# Fitting a minibinder to an arginine-rich patch on an A/B barrel

The surface this binder covers is a stretch of helix and the loop and strand just beyond it, on a stress-response A/B barrel domain-containing protein from Pseudomonadota. It is rich in arginine, with a proline, a glutamine and acidic residues nearby.

The target sequence: MIRHIVFFTAQRREDVETIRLSLSRLGDIPHSLAFEVVANAKVDPLGNDIDVVVYGEFADEAALAAYKAHPIYDETTRRVRPLRELRYSADFRSTLR

The starting minibinder, 93 residues long: QKEKIYNILEKLAASGKPGAAELLLDLADKIEDENSDLAGSSDYEIFIDSLYAVFRAAKKGKPASKKDLERVANSPIFFAKPDEYLAILEKLQ

In silico complex, binder last:
């Protein structure tokens, strides 16, 4: 199982919620086993600049690729690109399950 | 060709001119409309992300990175319609 995590920051503070809501459409894409988009609670005192977190679980690389090829993915990323500043991502196989 | 595209993008980002960021955003939106079938592919995502980095630099009136400029200027996507895309960029000279 692949854990897919993407971190976003907003160009402007007032756009954080728009980014979160726009990215939440990604949860409508089939192919994930679990999916959520949440605002960073910002409780850690170190380097806490991330605004929005996307988290998804995918059975394999093929499921992740199908998710990224879906029309909703294109629609969503087009809406977010003009508003976000930074995007960082990680994909990993968890030892927890 | 590549050098011309690179130099125009570099000048637009660093210019501080009103409308430079808006012109780059218009270009990005047009390319996104025309290439929806490429969404999610590695080469397309690298290109479009780099173009938006040039847009963000222009919005701040700051120089774009050489890496982002090269990724845009060397992309086959830009060379699919070079005259059309250049015409958009040249609206501000």

The binder's second and third helices face the target, setting acidic side chains against its Arg78, Arg81 and Arg84. All structures and binding changes here are computed from modelled interfaces, not measured. Each candidate adds binder mutations to the current lead, the best design so far.

## Away from the contact surface

What do I8V+S41T do, when neither Ile8 in the binder's first helix nor Ser41 in a loop keeps contact with the target? The pair is predicted to improve binding and becomes the current lead. Neither new residue makes a lasting contact, so the interface doesn't explain the gain.

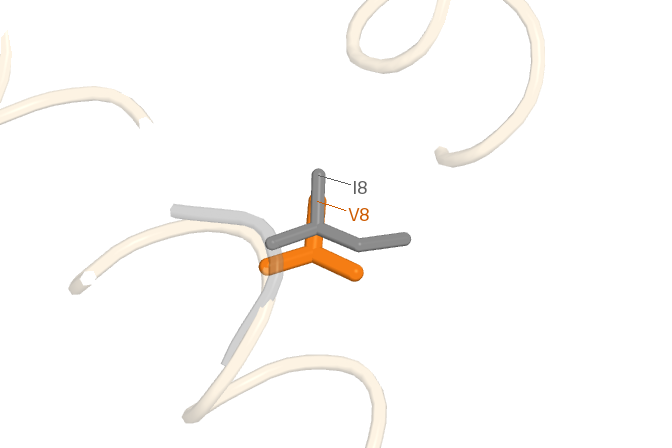
I8V, with the old side chain gray and the new one orange; target residues, blue in these close-ups, are too distant to appear. Only one of the repeated predictions is pictured each time, with dashes for its possible hydrogen bonds; the description keeps to bonds found in a majority of the models.

## Around the target's arginines

How about A39T+D49E, where binder Ala39 rests on target Asp74 and binder Asp49 forms a salt bridge with target Arg84? Predicted binding is weaker. Thr39 lies against the target's Tyr73 and Asp74, hydrogen-bonding to the latter, while Glu49 pairs with its Arg81 and Arg84. The added contacts don't account for the decline.

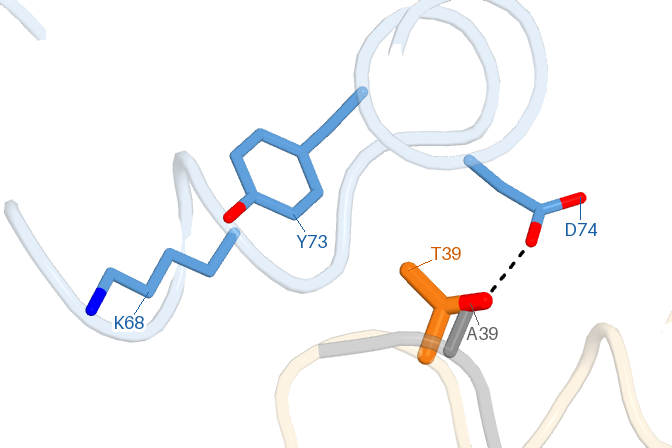
A39T beside target Lys68, Tyr73 and Asp74.

What happens with D33W+Y52E, given that Asp33 pairs with target Arg78 and Tyr52 covers target Arg81 and Pro82? The candidate scores far below the current lead and has no reliable bound position. Losing a charge pair and an aromatic surface could both contribute.

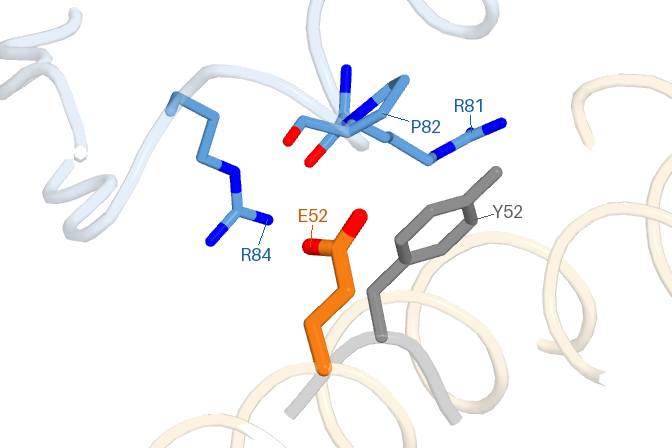
Y52E overlaid on the earlier pose, with target Arg81, Pro82 and Arg84.

Binder Glu45 and Asp49 form salt bridges with target Arg81 and Arg84 respectively, so what does E45D+D49P do? It is predicted to impair binding severely, and its placement is uncertain. Aspartate has less reach than glutamate, while proline removes a charge and may distort the third helix.

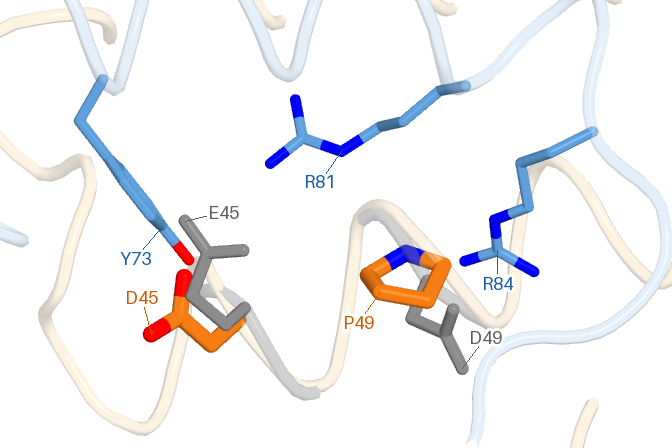
E45D+D49P superimposed on the earlier pose, near target Tyr73, Arg81 and Arg84.

What of D29E+E45Q, which alters the acids paired with target Arg78 and Arg81? Predicted binding is much weaker. Glu29 only grazes Arg78, and Gln45 holds Arg81 by a hydrogen bond. Binder Asp49 gains a salt bridge to Arg81, but binder Glu32 and Ile48 lose their hold on it. This rearrangement may be the cost, though neither mutation can be singled out.

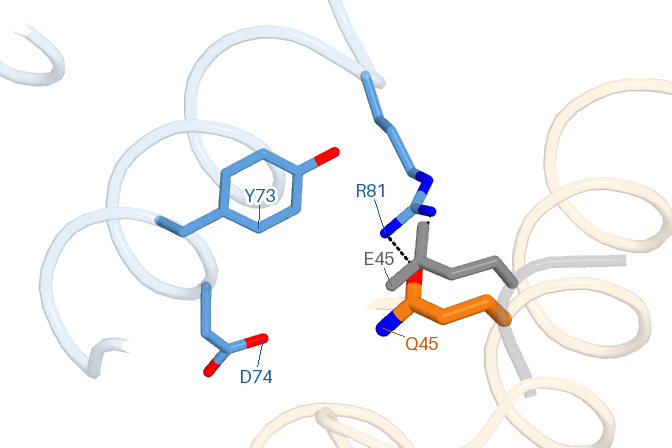
E45Q with target Tyr73, Asp74 and Arg81.

Does D33N alone matter, at a residue salt-bridged to target Arg78? It is predicted to be deleterious. Asn33 still hydrogen-bonds to the arginine and is nearly the same size as aspartate, which suggests that the charge itself is useful.

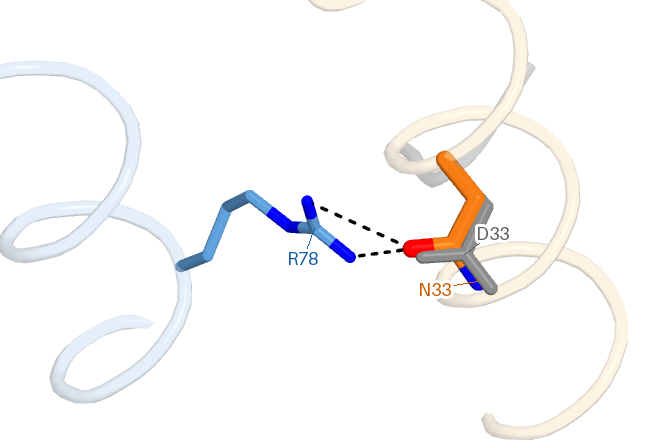
D33N next to target Arg78.

## Along the binder's third helix

Binder Arg56 lies against the target's Gln11 and Glu85, bonds to the latter's backbone and sits near its like-charged Arg84; binder Lys59 hydrogen-bonds to Gln11. How does R56T+K59N fare? It is predicted to bind more weakly. Both new residues hydrogen-bond to Gln11, and Thr56 still touches Gln11 and Glu85. The backbone bond is gone, however, which may outweigh any relief from charge repulsion.

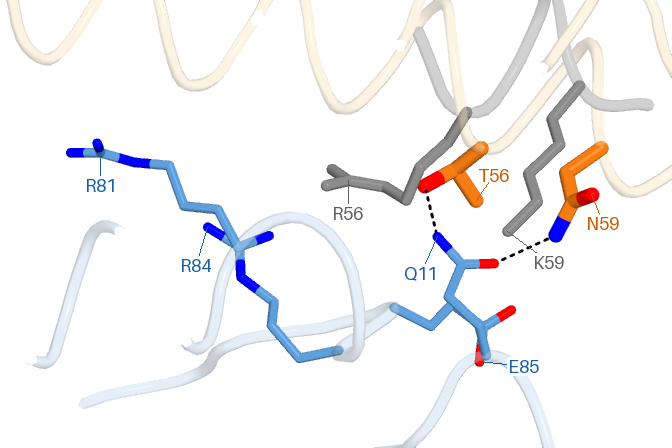
R56T+K59N among target Gln11, Arg81, Arg84 and Glu85.

What follows from Y44E+K60W, when Tyr44 only brushes target Arg81 and Lys60 pairs with target Glu85? The pair is predicted to be strongly deleterious, with no dependable docking arrangement. The loss of lysine's charge is a plausible cause, but the tyrosine change could matter too.

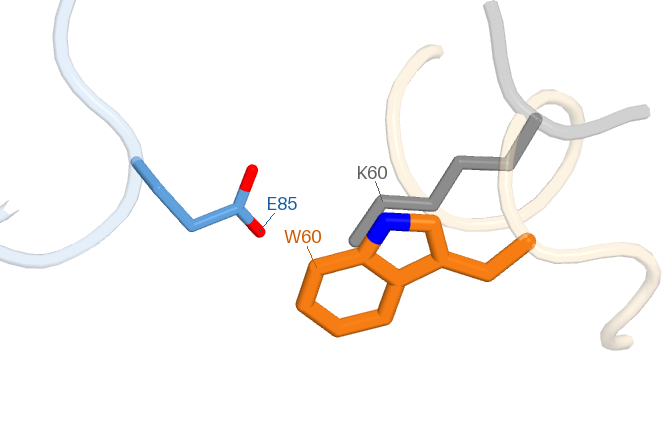
K60W placed on the earlier pose, beside target Glu85.

And D49K+K66E, which reverses the charges of target Arg84's partner and of a fourth-helix lysine with no lasting target contact? This candidate scores far below the current lead and cannot be placed with confidence. Lys49 would face an arginine, so repulsion is a likely contributor.

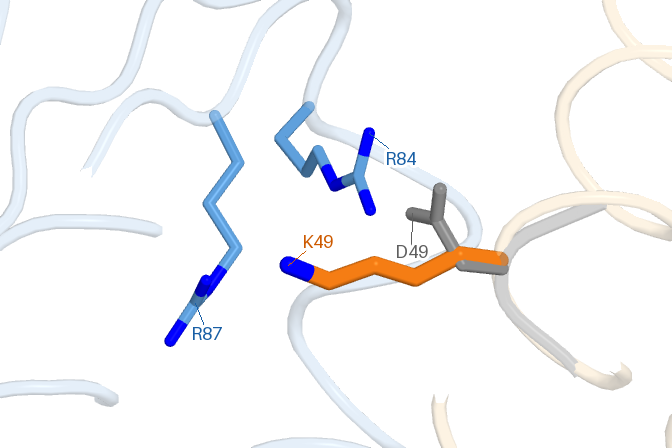
D49K overlaid on the earlier pose, with target Arg84 and Arg87.

What if D49L alone replaces that partner of target Arg84? Predicted binding is far weaker, and the bound position is unresolved. Leucine suits a helix but cannot form a salt bridge, so this isolated change points to a need for Asp49's carboxylate.

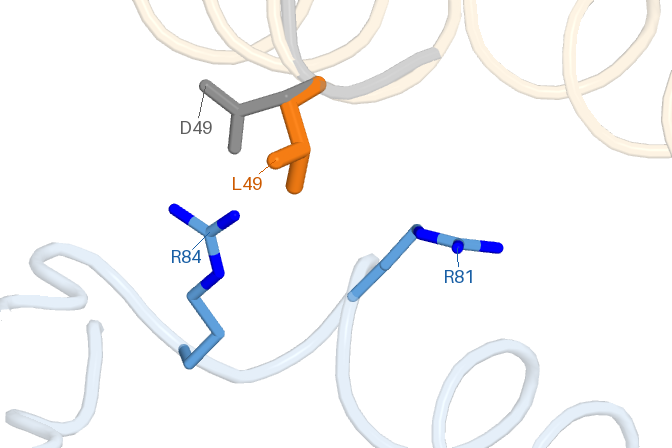
D49L set on the earlier pose, near target Arg81 and Arg84.

## Between target Arg78 and Arg81

Binder Glu32 leans on target Arg78 and forms a salt bridge with target Arg81, so what does E32G do? It is predicted to impair binding. Gly32 hardly reaches Arg78, and binder Asp29 trades its salt bridge with that arginine for a backbone hydrogen bond. Lost packing and a more flexible helix are plausible reasons.

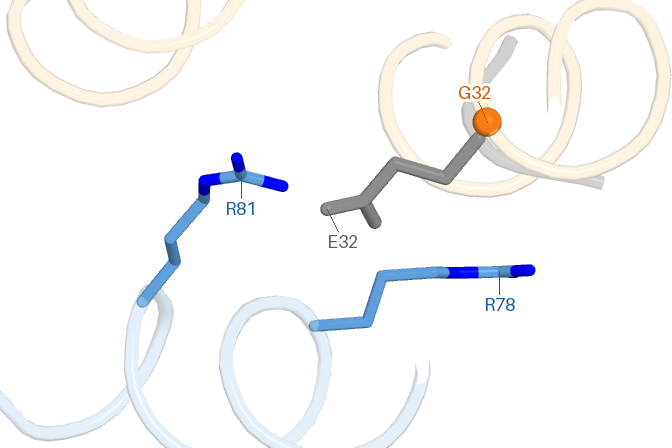
E32G with target Arg78 and Arg81.

How does E32Q+E90K compare, changing the same glutamate plus one in the sixth helix that has no stable target contact? It is predicted to be neutral, and the current lead stays. Gln32 keeps the packing on target Arg78 and hydrogen-bonds to target Arg81, though binder Asp29 loses its salt bridge. Reach and polarity may matter more than charge at position 32.

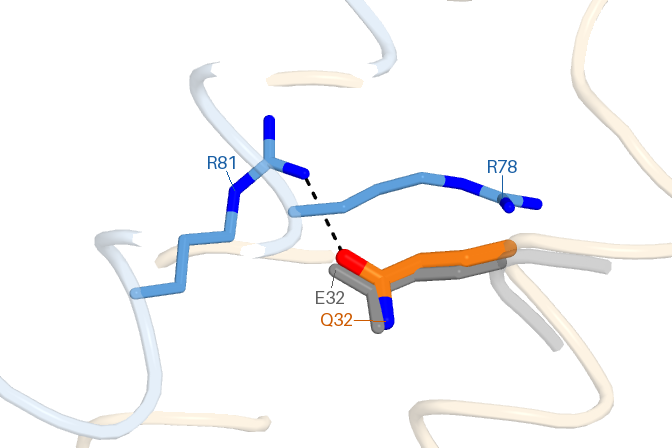
E32Q beside target Arg78 and Arg81.

## Beside target Gln11 and Pro82

What comes of F55W, where the phenylalanine only skims target Gln11 and Pro82? The candidate is predicted to bind more tightly and becomes the current lead. Trp55 settles against both residues, probably because its larger ring spans a gap. The gain comes even though binder Asp29 loses its salt bridge to target Arg78.

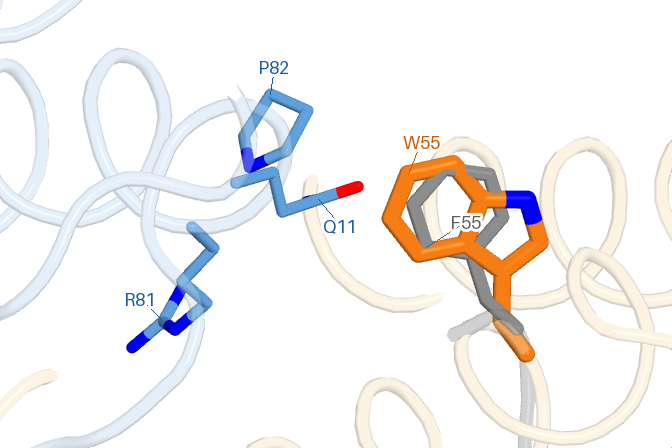
F55W with target Gln11, Arg81 and Pro82.

## Across the second and third helices

With Trp55 in place, what does E45D+D49Q do to the partners of target Arg81 and Arg84? It is predicted to be highly deleterious, leaving no trustworthy pose. Shortening one acid and neutralizing the other probably undermines their pairing with the arginines.

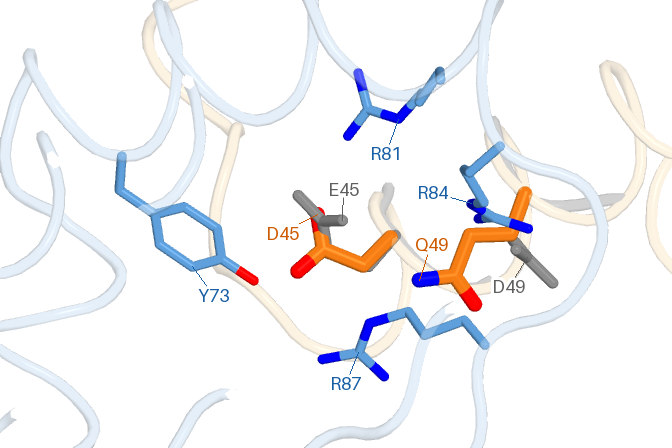
E45D+D49Q overlaid on the earlier pose, with target Tyr73, Arg81, Arg84 and Arg87.

Binder Glu32 contacts target Arg78 and Arg81, while binder Arg56 touches target Gln11 and Glu85 and now bonds to the backbone of target Arg84 and Glu85. What about E32D+R56K? Predicted binding is much weaker, and no convincing placement emerges. Both charges are preserved, so side-chain length or hydrogen-bond geometry probably matters at one or both sites.

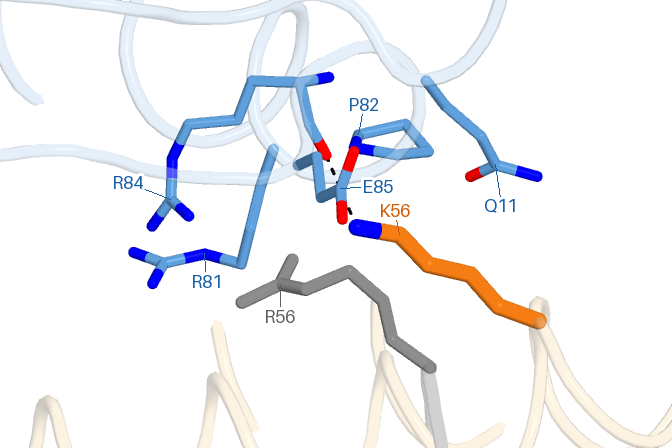
R56K among target Gln11, Arg81, Pro82, Arg84 and Glu85.

Does D29L make a difference, now that Asp29 makes only glancing contact with target Arg78? It scores about level with the current lead and is not kept. Leu29 has no persistent target contact, suggesting that this position now contributes little.

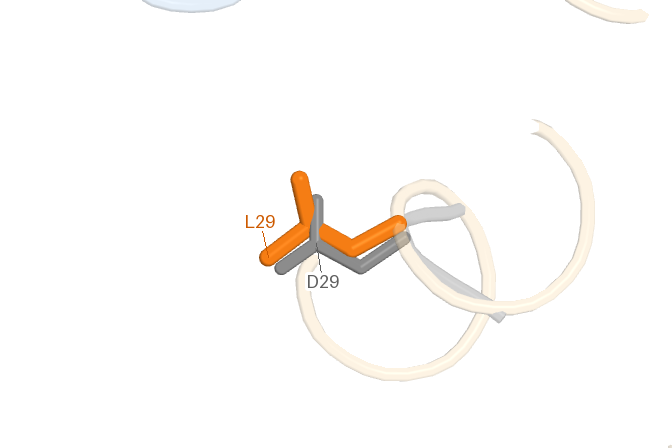
D29L, with no target residue near enough to draw.

What is the effect of S36G+E45I, where Ser36 lightly touches target Asp74 and Glu45 pairs with target Arg81? The candidate is predicted to bind far more weakly, and its position on the target is uncertain. Isoleucine cannot replace the salt bridge, and glycine may also loosen the second helix.

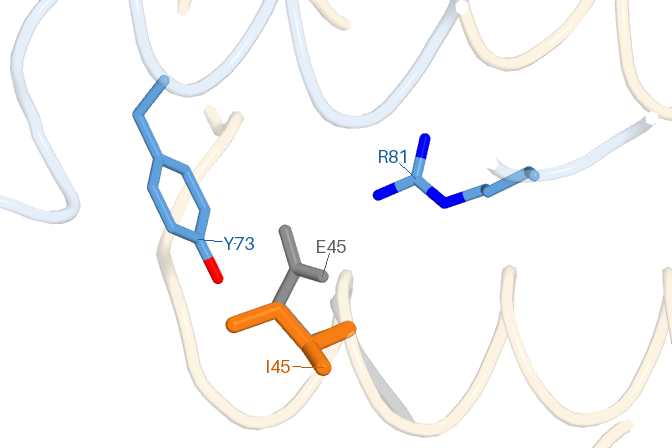
E45I superimposed on the earlier pose, beside target Tyr73 and Arg81.

## The whole interface

The best design carries I8V+S41T+F55W, and its predicted binding is far stronger than the starting design's, with a confidently modelled interface.

Its sequence: QKEKIYNVLEKLAASGKPGAAELLLDLADKIEDENSDLAGTSDYEIFIDSLYAVWRAAKKGKPASKKDLERVANSPIFFAKPDEYLAILEKLQ

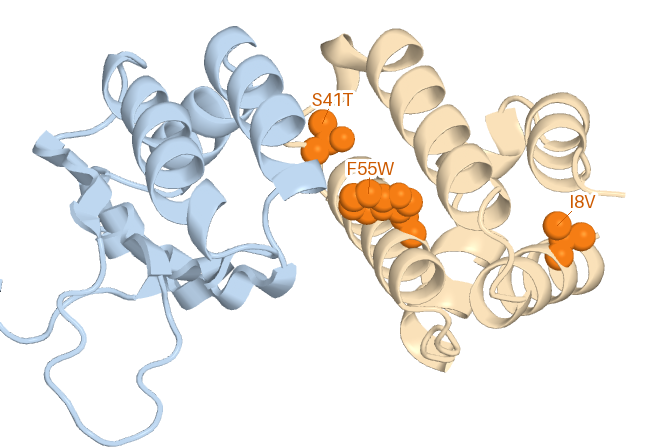
The final complex, with the target pale blue, the binder pale orange and the side chains changed from the start as orange spheres.

The predictions favor a binder that meets this target's arginines with well-placed acids: Asp33 for target Arg78, Glu45 for target Arg81 and Asp49 for target Arg84. Single mutations support the two aspartates, whereas Glu45 only ever changes alongside another residue. Binder position 32 appears to need a long polar side chain, either glutamate or glutamine.

Around these charges, the favored design lays Ile48 and Tyr52 against target Arg81, and a large aromatic, Trp55, against target Gln11 and Pro82. It also retains Arg56 for the target's backbone, Lys59 for its Gln11 and Lys60 for its Glu85, though the evidence for these comes from paired mutations.

The predictions argue against neutralizing the acids at binder positions 33, 45 and 49, putting glycine at 32, or assuming that a same-charge swap is harmless. On this surface, a side chain seems to need suitable reach as well as suitable charge.